Designing a minibinder against a Kordiimonas DUF1801 protein

The target is a DUF1801 domain-containing protein from Kordiimonas.

Target sequence: MTIKPETVSAIMPAGFSTAVDKFLAALTHPRMADINVVRQPILAAHEELTEQVKWNAPSFCIDGDDRITMRLQPKAQVQVILHCGARAKTREGFSFDDPDRLARWIKPDRGVVDFRDQEDIATKQNAFACLVRRWAIATR

Starting binder sequence: GITLDDVMNALTRLPSVEAKERGVLRAARALRRAGDRRLLRQVIDAFSAMYPHILTDDEIERRIRQ

Backbone model:
């Protein structure tokens, strides 16, 4: 079996779960293509990230600890919440740099990225992929 | 017994910001009265992670002391 380098760049959503696909189909969300475009860099951010439906949303977890959640309701909303889940972490001095100011930070460990439409996604896509990669590493 | 998932699934199904705000405060107060400090902490952290625009963890803690 041989995989050529240029064919590896084709987007295959590694880790897209059937459960999340079914959840999304049941929402009848008007921006399904946008949701999937945003899902891809999240799942690619770290090899240990997995996807599940939790608390009525797609949740992306490392070892069962939620780190990233897509908030897709109400209406046509597509938002990504960066957080550390419900696990208590005693980590004095945690800081995380968002140089492009992609997220609105409520606390140093809780940020929200909003994607208003397809053009907004395209504008933010590269910086967002970098942000979620760095987030997964920093909160590991 | 009642789990974090039970509480969070109930809260996330509430239809409005106002209902969610009232819901988490009611749940947190009940857990505090029951002495379930671990689940109380978990609910506060999980809700404020999901809905930081409604109430932060500090705001929930402050409100349930009143």
């Amino acid at each position: 079996m041989t995989i050529k380098p240029e064919t590896v760049s084709a987007i295959m959503p590694a880790g897209f779960s059937t459960a999340v696909d079914k959840f999304l189909a049941a929402l009848t969300h008007p921006r399904m293509a946008d949701i999937n475009v945003v899902r891809q860099p999240i799942l690619a951010a770290h090899e240990e990230l997995t996807e599940q439906v939790k608390w009525n949303a797609p949740s992306f977890c490392i070892d069962g600890d939620d780190r990233i959640t897509m908030r897709l309701q109400p209406k046509a909303q597509v938002q990504v919440i960066l957080h550390c889940g419900a696990r208590a972490k005693t980590r004095e001095g945690f800081s995380f740099d968002d140089p492009d100011r992609l997220a609105r930070w409520i606390k140093p460990d809780r940020g929200v990225v909003d994607f208003r439409d397809q053009e907004d996604i395209a504008t933010k896509q590269n910086a967002f992929a970098c942000l979620v990669r760095r987030w997964a590493i920093a909160t590991r | 017994g009642i789990t974090l998932d039970d509480v969070m699934n109930a809260l996330t199904r509430l239809p409005s910001v106002e209902a969610k705000e009232r819901g988490v405060l009611r749940a947190a107060r009940a857990l505090r009265r029951a002495g379930d400090r671990r689940l109380l902490r978990q609910v506060i952290d999980a809700f404020s992670a999901m809905y930081p625009h409604i109430l932060t963890d500090d705001e929930i803690e402050r409100r349930i002391r009143q």

All structures and binding effects described here are computed predictions, and none has been measured.

1. Problem: Binder Ala46, in helix 3, rests against target Trp55. Characterise the effect of Ala46Gly on binding. Solution: Neutral: predicted binding is essentially unaltered, and the starting design stays. Glycine only grazes target Trp55 and Ala86, which suggests that the alanine's methyl group contributes little here.

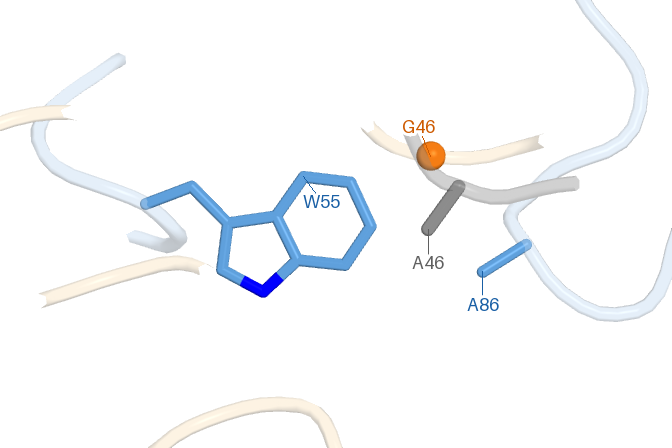
Ala46Gly beside target Trp55 and Ala86, with the old side chain in gray, the new residue in orange and target residues in blue. In every panel, a dashed line is a polar contact in that particular model; a bond that most other predictions lack is treated as absent in the text.

2. Problem: Binder Asp5, in helix 1, hydrogen-bonds to target Trp55, and binder Ala49, in helix 3, lies against target His83. After Asp5Leu and Ala49Leu, does binding go down? Solution: Yes, predicted binding falls steeply, and both replacements are dropped. The variant has no reliable bound arrangement. Leucine cannot make the aspartate's hydrogen bond and may be too bulky at position 49, but the two effects cannot be separated.

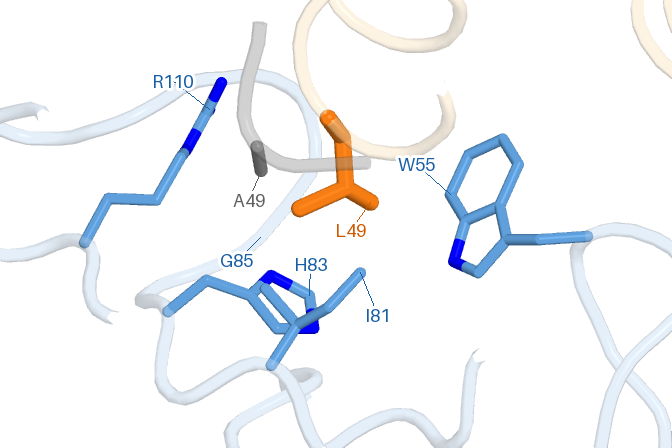
Ala49Leu among target Trp55, Ile81, His83, Gly85 and Arg110.

3. Problem: In binder helix 1, Thr12 touches target Trp55 and Asn56 and hydrogen-bonds to the latter, which binder Arg13 just brushes. Say what Thr12Ala with Arg13Ser does to the interaction. Solution: Nothing notable; the modelled interaction holds, and neither replacement is kept. Ala12 still meets Trp55 but loses Asn56, while Ser13 has no lasting contact. The threonine's hydrogen bond appears dispensable.

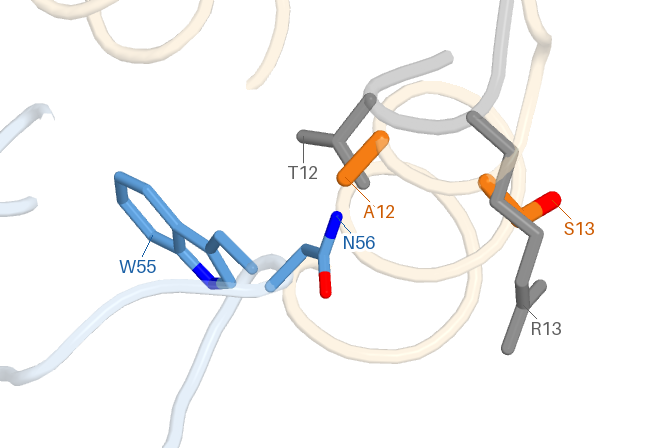
Thr12Ala and Arg13Ser beside target Trp55 and Asn56.

4. Problem: Binder Ala46 touches target Trp55, while binder Asp57, in helix 4, forms salt bridges with target Lys107 and Arg110. Would Ala46Thr with Asp57Leu give a better binder? Solution: No, a far worse one is predicted, and the pair is discarded. The variant cannot be placed on the target with confidence. A branched threonine might crowd Trp55, and leucine cannot pair with positive charges; either or both could be responsible.

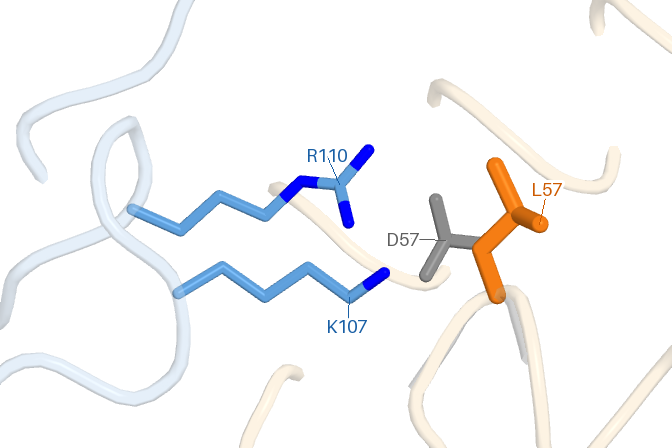
Asp57Leu near target Lys107 and Arg110, with the variant laid onto the earlier design's pose.

5. Problem: Binder Asp45, in helix 3, sits against Ala86 in a target loop. After Asp45Phe, does the binder hold the target more or less tightly? Solution: Apparently neither; computed binding looks unchanged, so Asp45 stays. The ring spreads across target Ala86, Arg87 and Ala88, and the backbone of binder Asn9 gains a hydrogen bond to target Asn56. Covering more of this loop seems to bring little benefit.

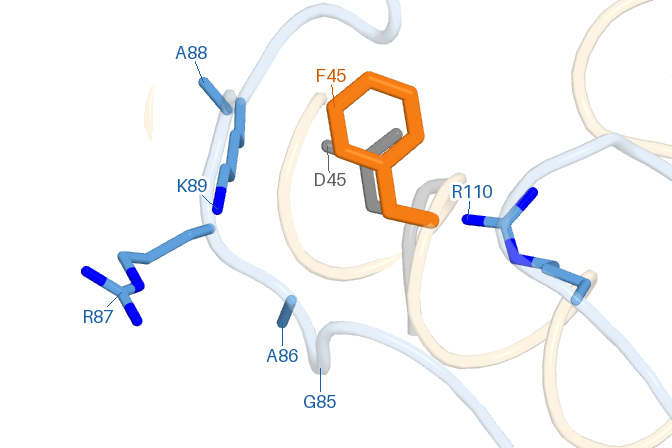
Asp45Phe with target Gly85 through Lys89 and Arg110.

6. Problem: Asp45Glu lengthens the same binder side chain, next to target Ala86, while keeping its charge. Characterise its effect on binding. Solution: Neutral: binding is predicted to be about the same, and the replacement is not adopted. Glu45 makes a salt bridge and a backbone hydrogen bond with target Arg110. Binder Ala49 also reaches Arg110 and binder Asp5 pairs with target Lys54, while binder Thr12 loses its packing against target Asn56. The contacts do not explain why these gains bring no advantage.

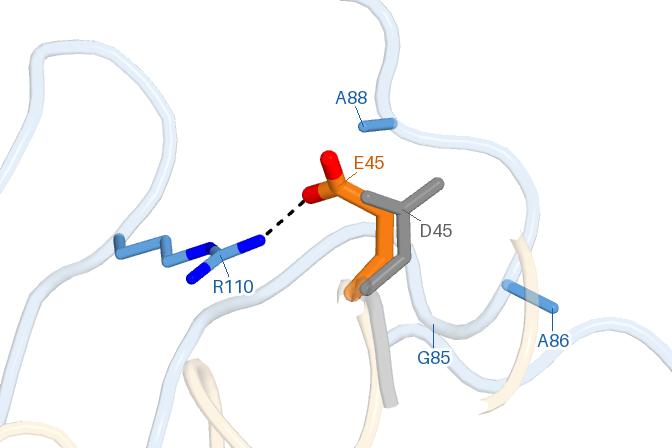
Asp45Glu near target Gly85, Ala86, Ala88 and Arg110.

7. Problem: Binder Met8, in helix 1, lies against target Trp55. Does binding go down after Met8Glu? Solution: Yes, it drops sharply in the prediction, and Met8 is retained. No dependable complex emerges. Methionine offers a flexible, nonpolar surface to the indole ring, whereas glutamate would probably have to shed water there without a compensating charge.

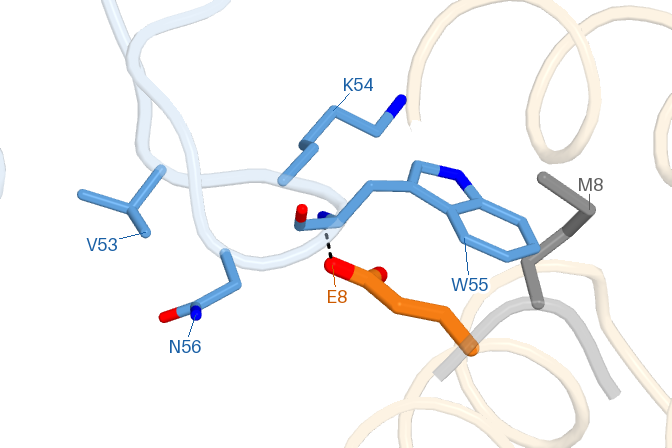
Met8Glu beside target Val53, Lys54, Trp55 and Asn56.

8. Problem: Binder Asn9, in helix 1, makes only glancing contact with target Trp55 and Asn56. Say what Asn9Phe does to the interaction. Solution: It is predicted to loosen the interaction, so Asn9 stays. The variant's placement is uncertain, leaving no contacts to interpret. A large aromatic ring may fit poorly at this partly polar edge.

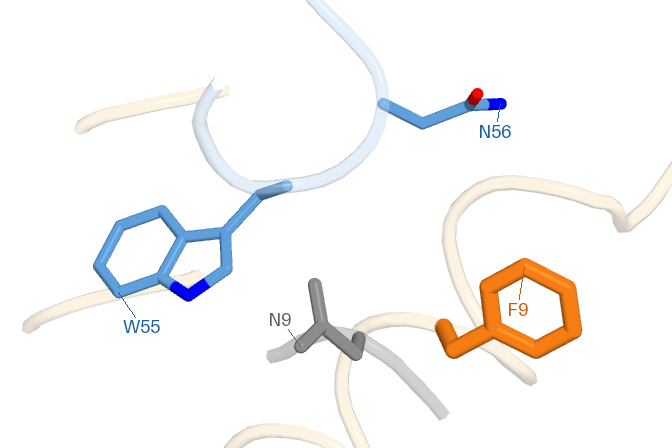
Asn9Phe beside target Trp55 and Asn56.

9. Problem: Binder Gln42, in helix 3, scarcely reaches target Ala86. Would Gln42Leu give a better binder? Solution: No, an equivalent one is expected, and the starting design remains the best design so far. Leu42 has no persistent target contact, although binder Tyr51 now leans on target Arg71. Position 42 is probably too peripheral for a nonpolar side chain to help.

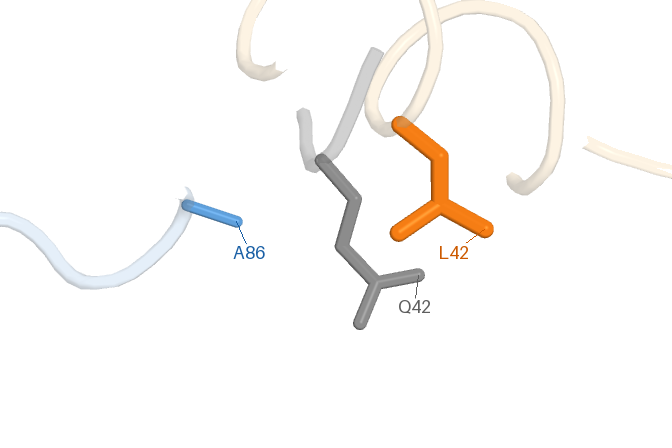
Gln42Leu near target Ala86.

10. Problem: Binder Thr12 contacts target Trp55 and Asn56, with a hydrogen bond to Asn56. After Thr12Ser, does the binder hold on more or less tightly? Solution: More tightly, the prediction suggests, and this becomes the best design so far. Ser12 touches both residues and bonds to Asn56 through its backbone. The binder shifts: its Asn9 settles against Trp55, its Asp5 pairs with target Lys54 while approaching the like-charged target Asp66, and its Ala49 leaves target His83. Removing the methyl branch may allow a better seat on this loop. Alanine, tried alongside Arg13Ser, gives no such gain, so the hydroxyl may matter too.

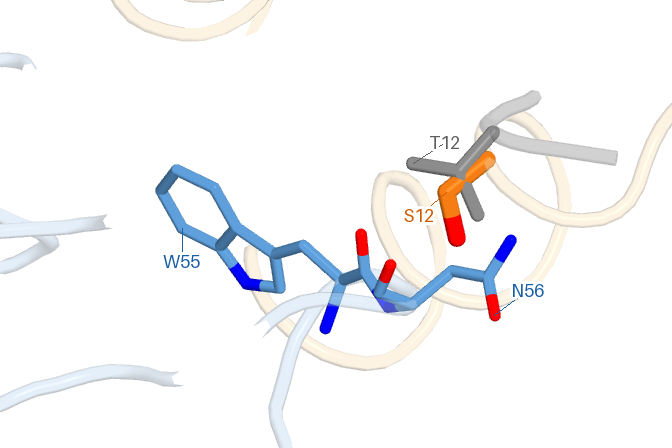
Thr12Ser beside target Trp55 and Asn56.

11. Problem: Binder Met50, in helix 3, touches target Trp55, Thr69 and Ile81, and its backbone hydrogen-bonds to target Arg71. Characterise the effect of Met50Trp. Solution: Strongly favourable: predicted binding improves greatly, and Trp50 is carried forward with Ser12. The tryptophan contacts target Lys54, Trp55, Ser59, Asp66, Thr69 and His83, and hydrogen-bonds to the Lys54 backbone. The binder shifts again, so that its Ser48 backbone bonds to target Arg110, its Ala49 regains His83 and its Pro52 meets Ile81. Binder Asp5 parts from Lys54 and Asp66, and binder Asn9 loses a bond to the Trp55 backbone. The broad indole probably fills this site on the target's strands more completely than methionine, with its NH available as a polar anchor.

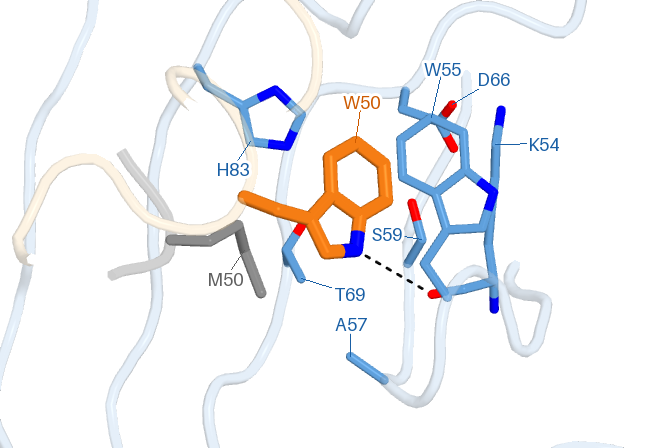
Met50Trp among target Lys54, Trp55, Ala57, Ser59, Asp66, Thr69 and His83.

12. Problem: Binder Val17, in helix 2, has no regular contact with the target. After Val17Asp, does binding go down? Solution: No, predicted binding goes up instead, and Asp17 joins the best design so far. It forms a salt bridge with target Arg71, and binder Thr56 comes to rest on target Lys107. The likely benefit is that an unused position now offers the arginine a complementary charge.

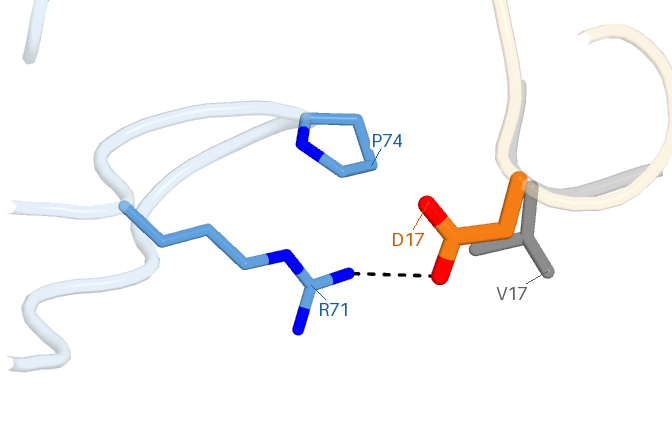
Val17Asp near target Arg71 and Pro74.

13. Problem: Binder Asp5 hydrogen-bonds to target Trp55. Binder His53, in the loop after helix 3, touches and hydrogen-bonds to target Arg71. Say what Asp5Ile with His53Gln does to the interaction. Solution: It greatly loosens the modelled interaction, and neither replacement is kept. No trustworthy bound structure results. As in variant 2, a nonpolar residue at position 5 accompanies a large loss, hinting that the aspartate matters, but His53Gln could also be the cause.

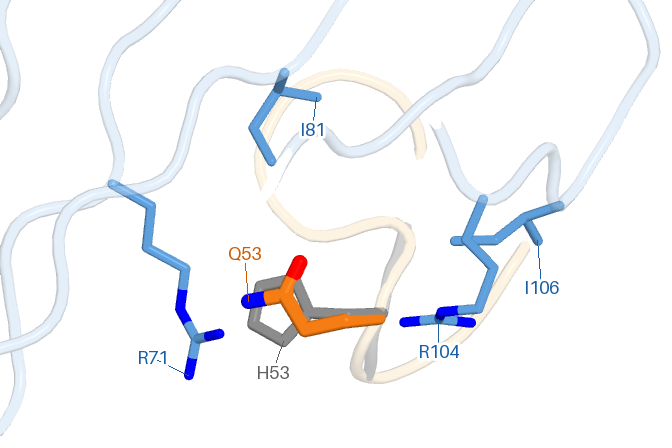
His53Gln near target Arg71, Ile81, Arg104 and Ile106, with the variant laid onto the earlier design's pose.

14. Problem: Binder Ala46 rests on target Trp55, and binder His53 hydrogen-bonds to target Arg71. Would Ala46Gly with His53Asp improve on the best design so far? Solution: Yes, a better binder is predicted, and both replacements are carried forward. Asp53 forms salt bridges with target Arg71 and Arg104, while Gly46 only skims target Trp55 and Ala86. Binder Asp45 gains contact with Ala86 and binder Tyr51 with Arg71, although binder Lys20 brings a positive charge close to that arginine. Since Ala46Gly alone is neutral in variant 1, the new charge pairing is the likelier cause, though that comparison involves an earlier design.

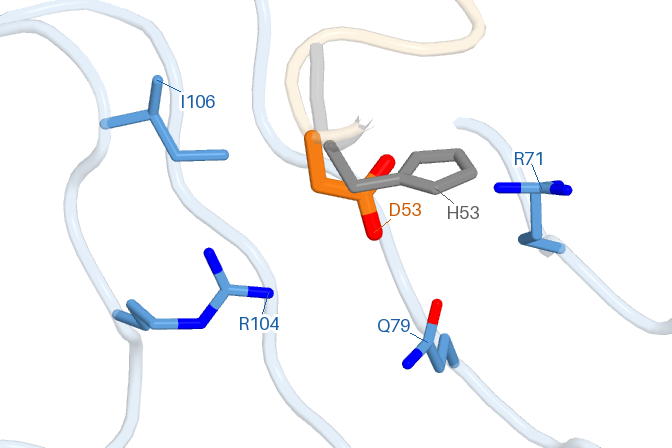
His53Asp among target Arg71, Gln79, Arg104 and Ile106.

15. Problem: Binder Leu4, in helix 1, sits against target Trp55. After Leu4Ile, is binding tighter or weaker? Solution: Apparently neither; computed binding looks unchanged, and Leu4 stays. Isoleucine also contacts Trp55, and binder Lys20 is no longer close to target Arg71. Either nonpolar shape seems adequate for this side of the ring.

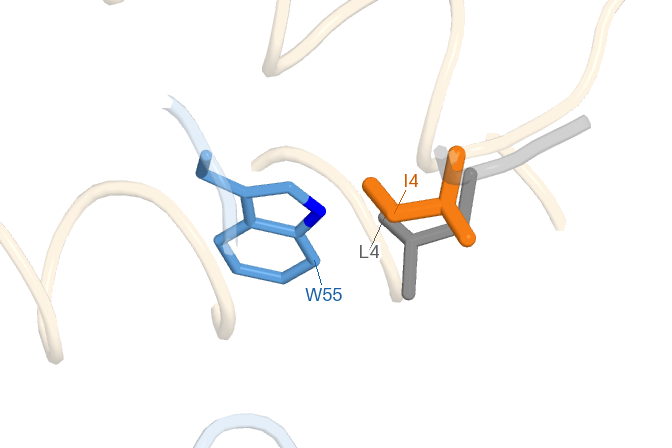
Leu4Ile beside target Trp55.

16. Problem: In the best design so far, binder Asp57 in helix 4 forms a salt bridge with target Lys107. Characterise the effect of Asp57Glu. Solution: Neutral: predicted binding is much the same, so Asp57 is retained. Glutamate reaches both Lys107 and target Arg110, but binder Thr56 loses its contact with Lys107, and binder Asp58 loses its salt bridge there. The gains and losses plausibly cancel.

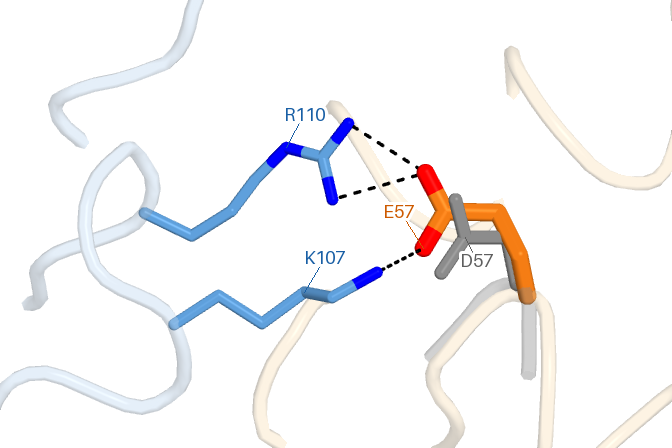
Asp57Glu near target Lys107 and Arg110.

17. Problem: Binder Ile54, in the loop between helices 3 and 4, lightly brushes target Arg71. Does binding go down after Ile54Leu? Solution: No, it stays level in the prediction, and the replacement is not taken up. Leucine is just as marginal a neighbour of Arg71, while binder Asp53 gains contact with target Ile106. With so little of the side chain meeting the target, its branching probably matters little.

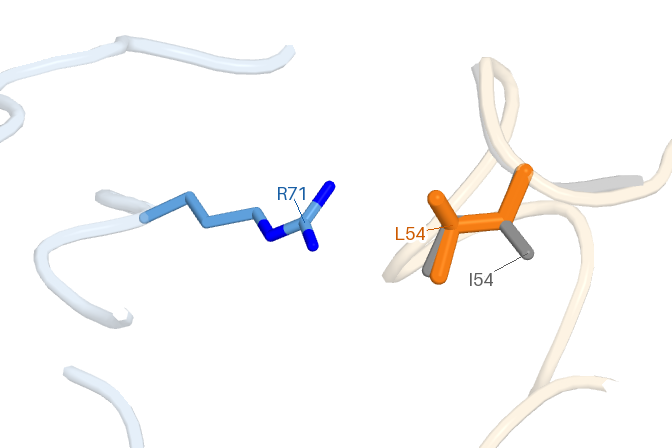
Ile54Leu near target Arg71.

18. Problem: Binder Tyr51, in the same loop, lies against target Arg71. Say what Tyr51Leu does to the interaction. Solution: It severely loosens the predicted interaction, and Tyr51 stays. Leucine still contacts Arg71, but binder Ala49 loses target His83 and Gly85, and binder Lys20 is no longer near Arg71. A flat aromatic ring may suit the arginine's guanidinium group better, and may also brace the end of helix 3 against the target.

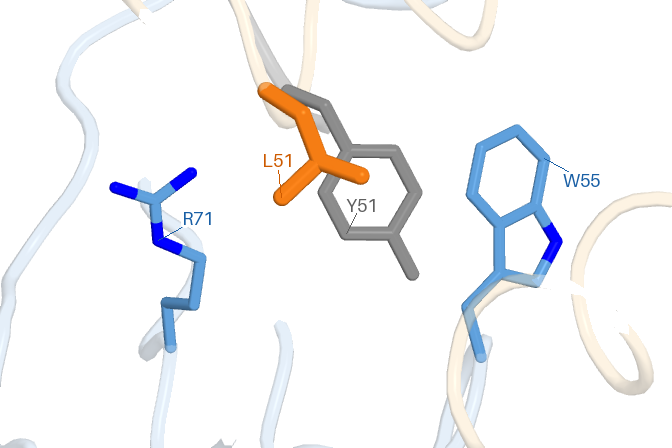
Tyr51Leu with target Trp55 and Arg71.

19. Problem: Binder Asp5 hydrogen-bonds to target Trp55, and binder Asp53 pairs with target Arg71 and Arg104. Would Asp5Leu with Asp53Lys give a better binder? Solution: No, a much worse one is expected, and both replacements are dropped. The variant finds no convincing position on the target. Lysine would probably be repelled by the arginines, and leucine cannot supply the hydrogen bond of Asp5, but neither replacement is tested alone.

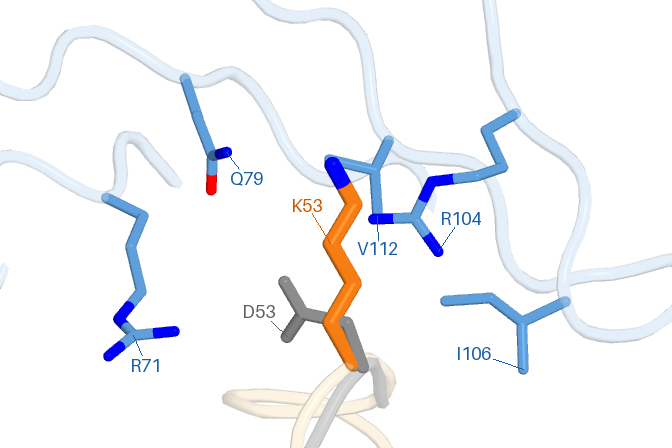
Asp53Lys near target Arg71, Gln79, Arg104, Ile106 and Val112, with the variant laid onto the earlier design's pose.

The best design overall is variant 14, which carries Thr12Ser, Val17Asp, Ala46Gly, Met50Trp and His53Asp. It is predicted to bind far better than the starting design, and its interface is modelled with confidence.

Final binder sequence: GITLDDVMNALSRLPSDEAKERGVLRAARALRRAGDRRLLRQVIDGFSAWYPDILTDDEIERRIRQ

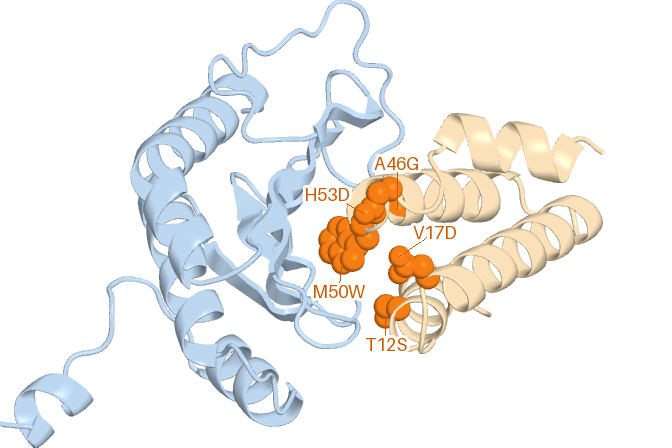
The whole final complex, with the target in pale blue, the binder in pale orange and the side chains that differ from the start as orange spheres.

The predictions favour a binder that surrounds target Trp55 and fills the neighbouring strand surface. Tryptophan at binder position 50 gives the largest single gain, combining broad packing with a hydrogen bond to the target's backbone. In binder helix 1, they favour leucine or isoleucine at 4, methionine at 8 and a small serine at 12. Binder Asp5 and the small residues at 46 and 49 are prudent to keep, although the losses involving them all come from paired replacements.

The target's basic patch calls for acidic partners: aspartate at binder position 17 for target Arg71, aspartate at 53 for target Arg71 and Arg104, and acids at 57 and 58 for target Lys107. Binder Tyr51 is favoured over leucine beside Arg71. The predictions argue against glutamate at binder position 8, a bulky ring at 9 and, less certainly, a positive charge at 53 or a nonpolar residue at 5 or 57. The replacements tried at binder positions 42, 45 and 54 bring no predicted gain, even where they add contacts.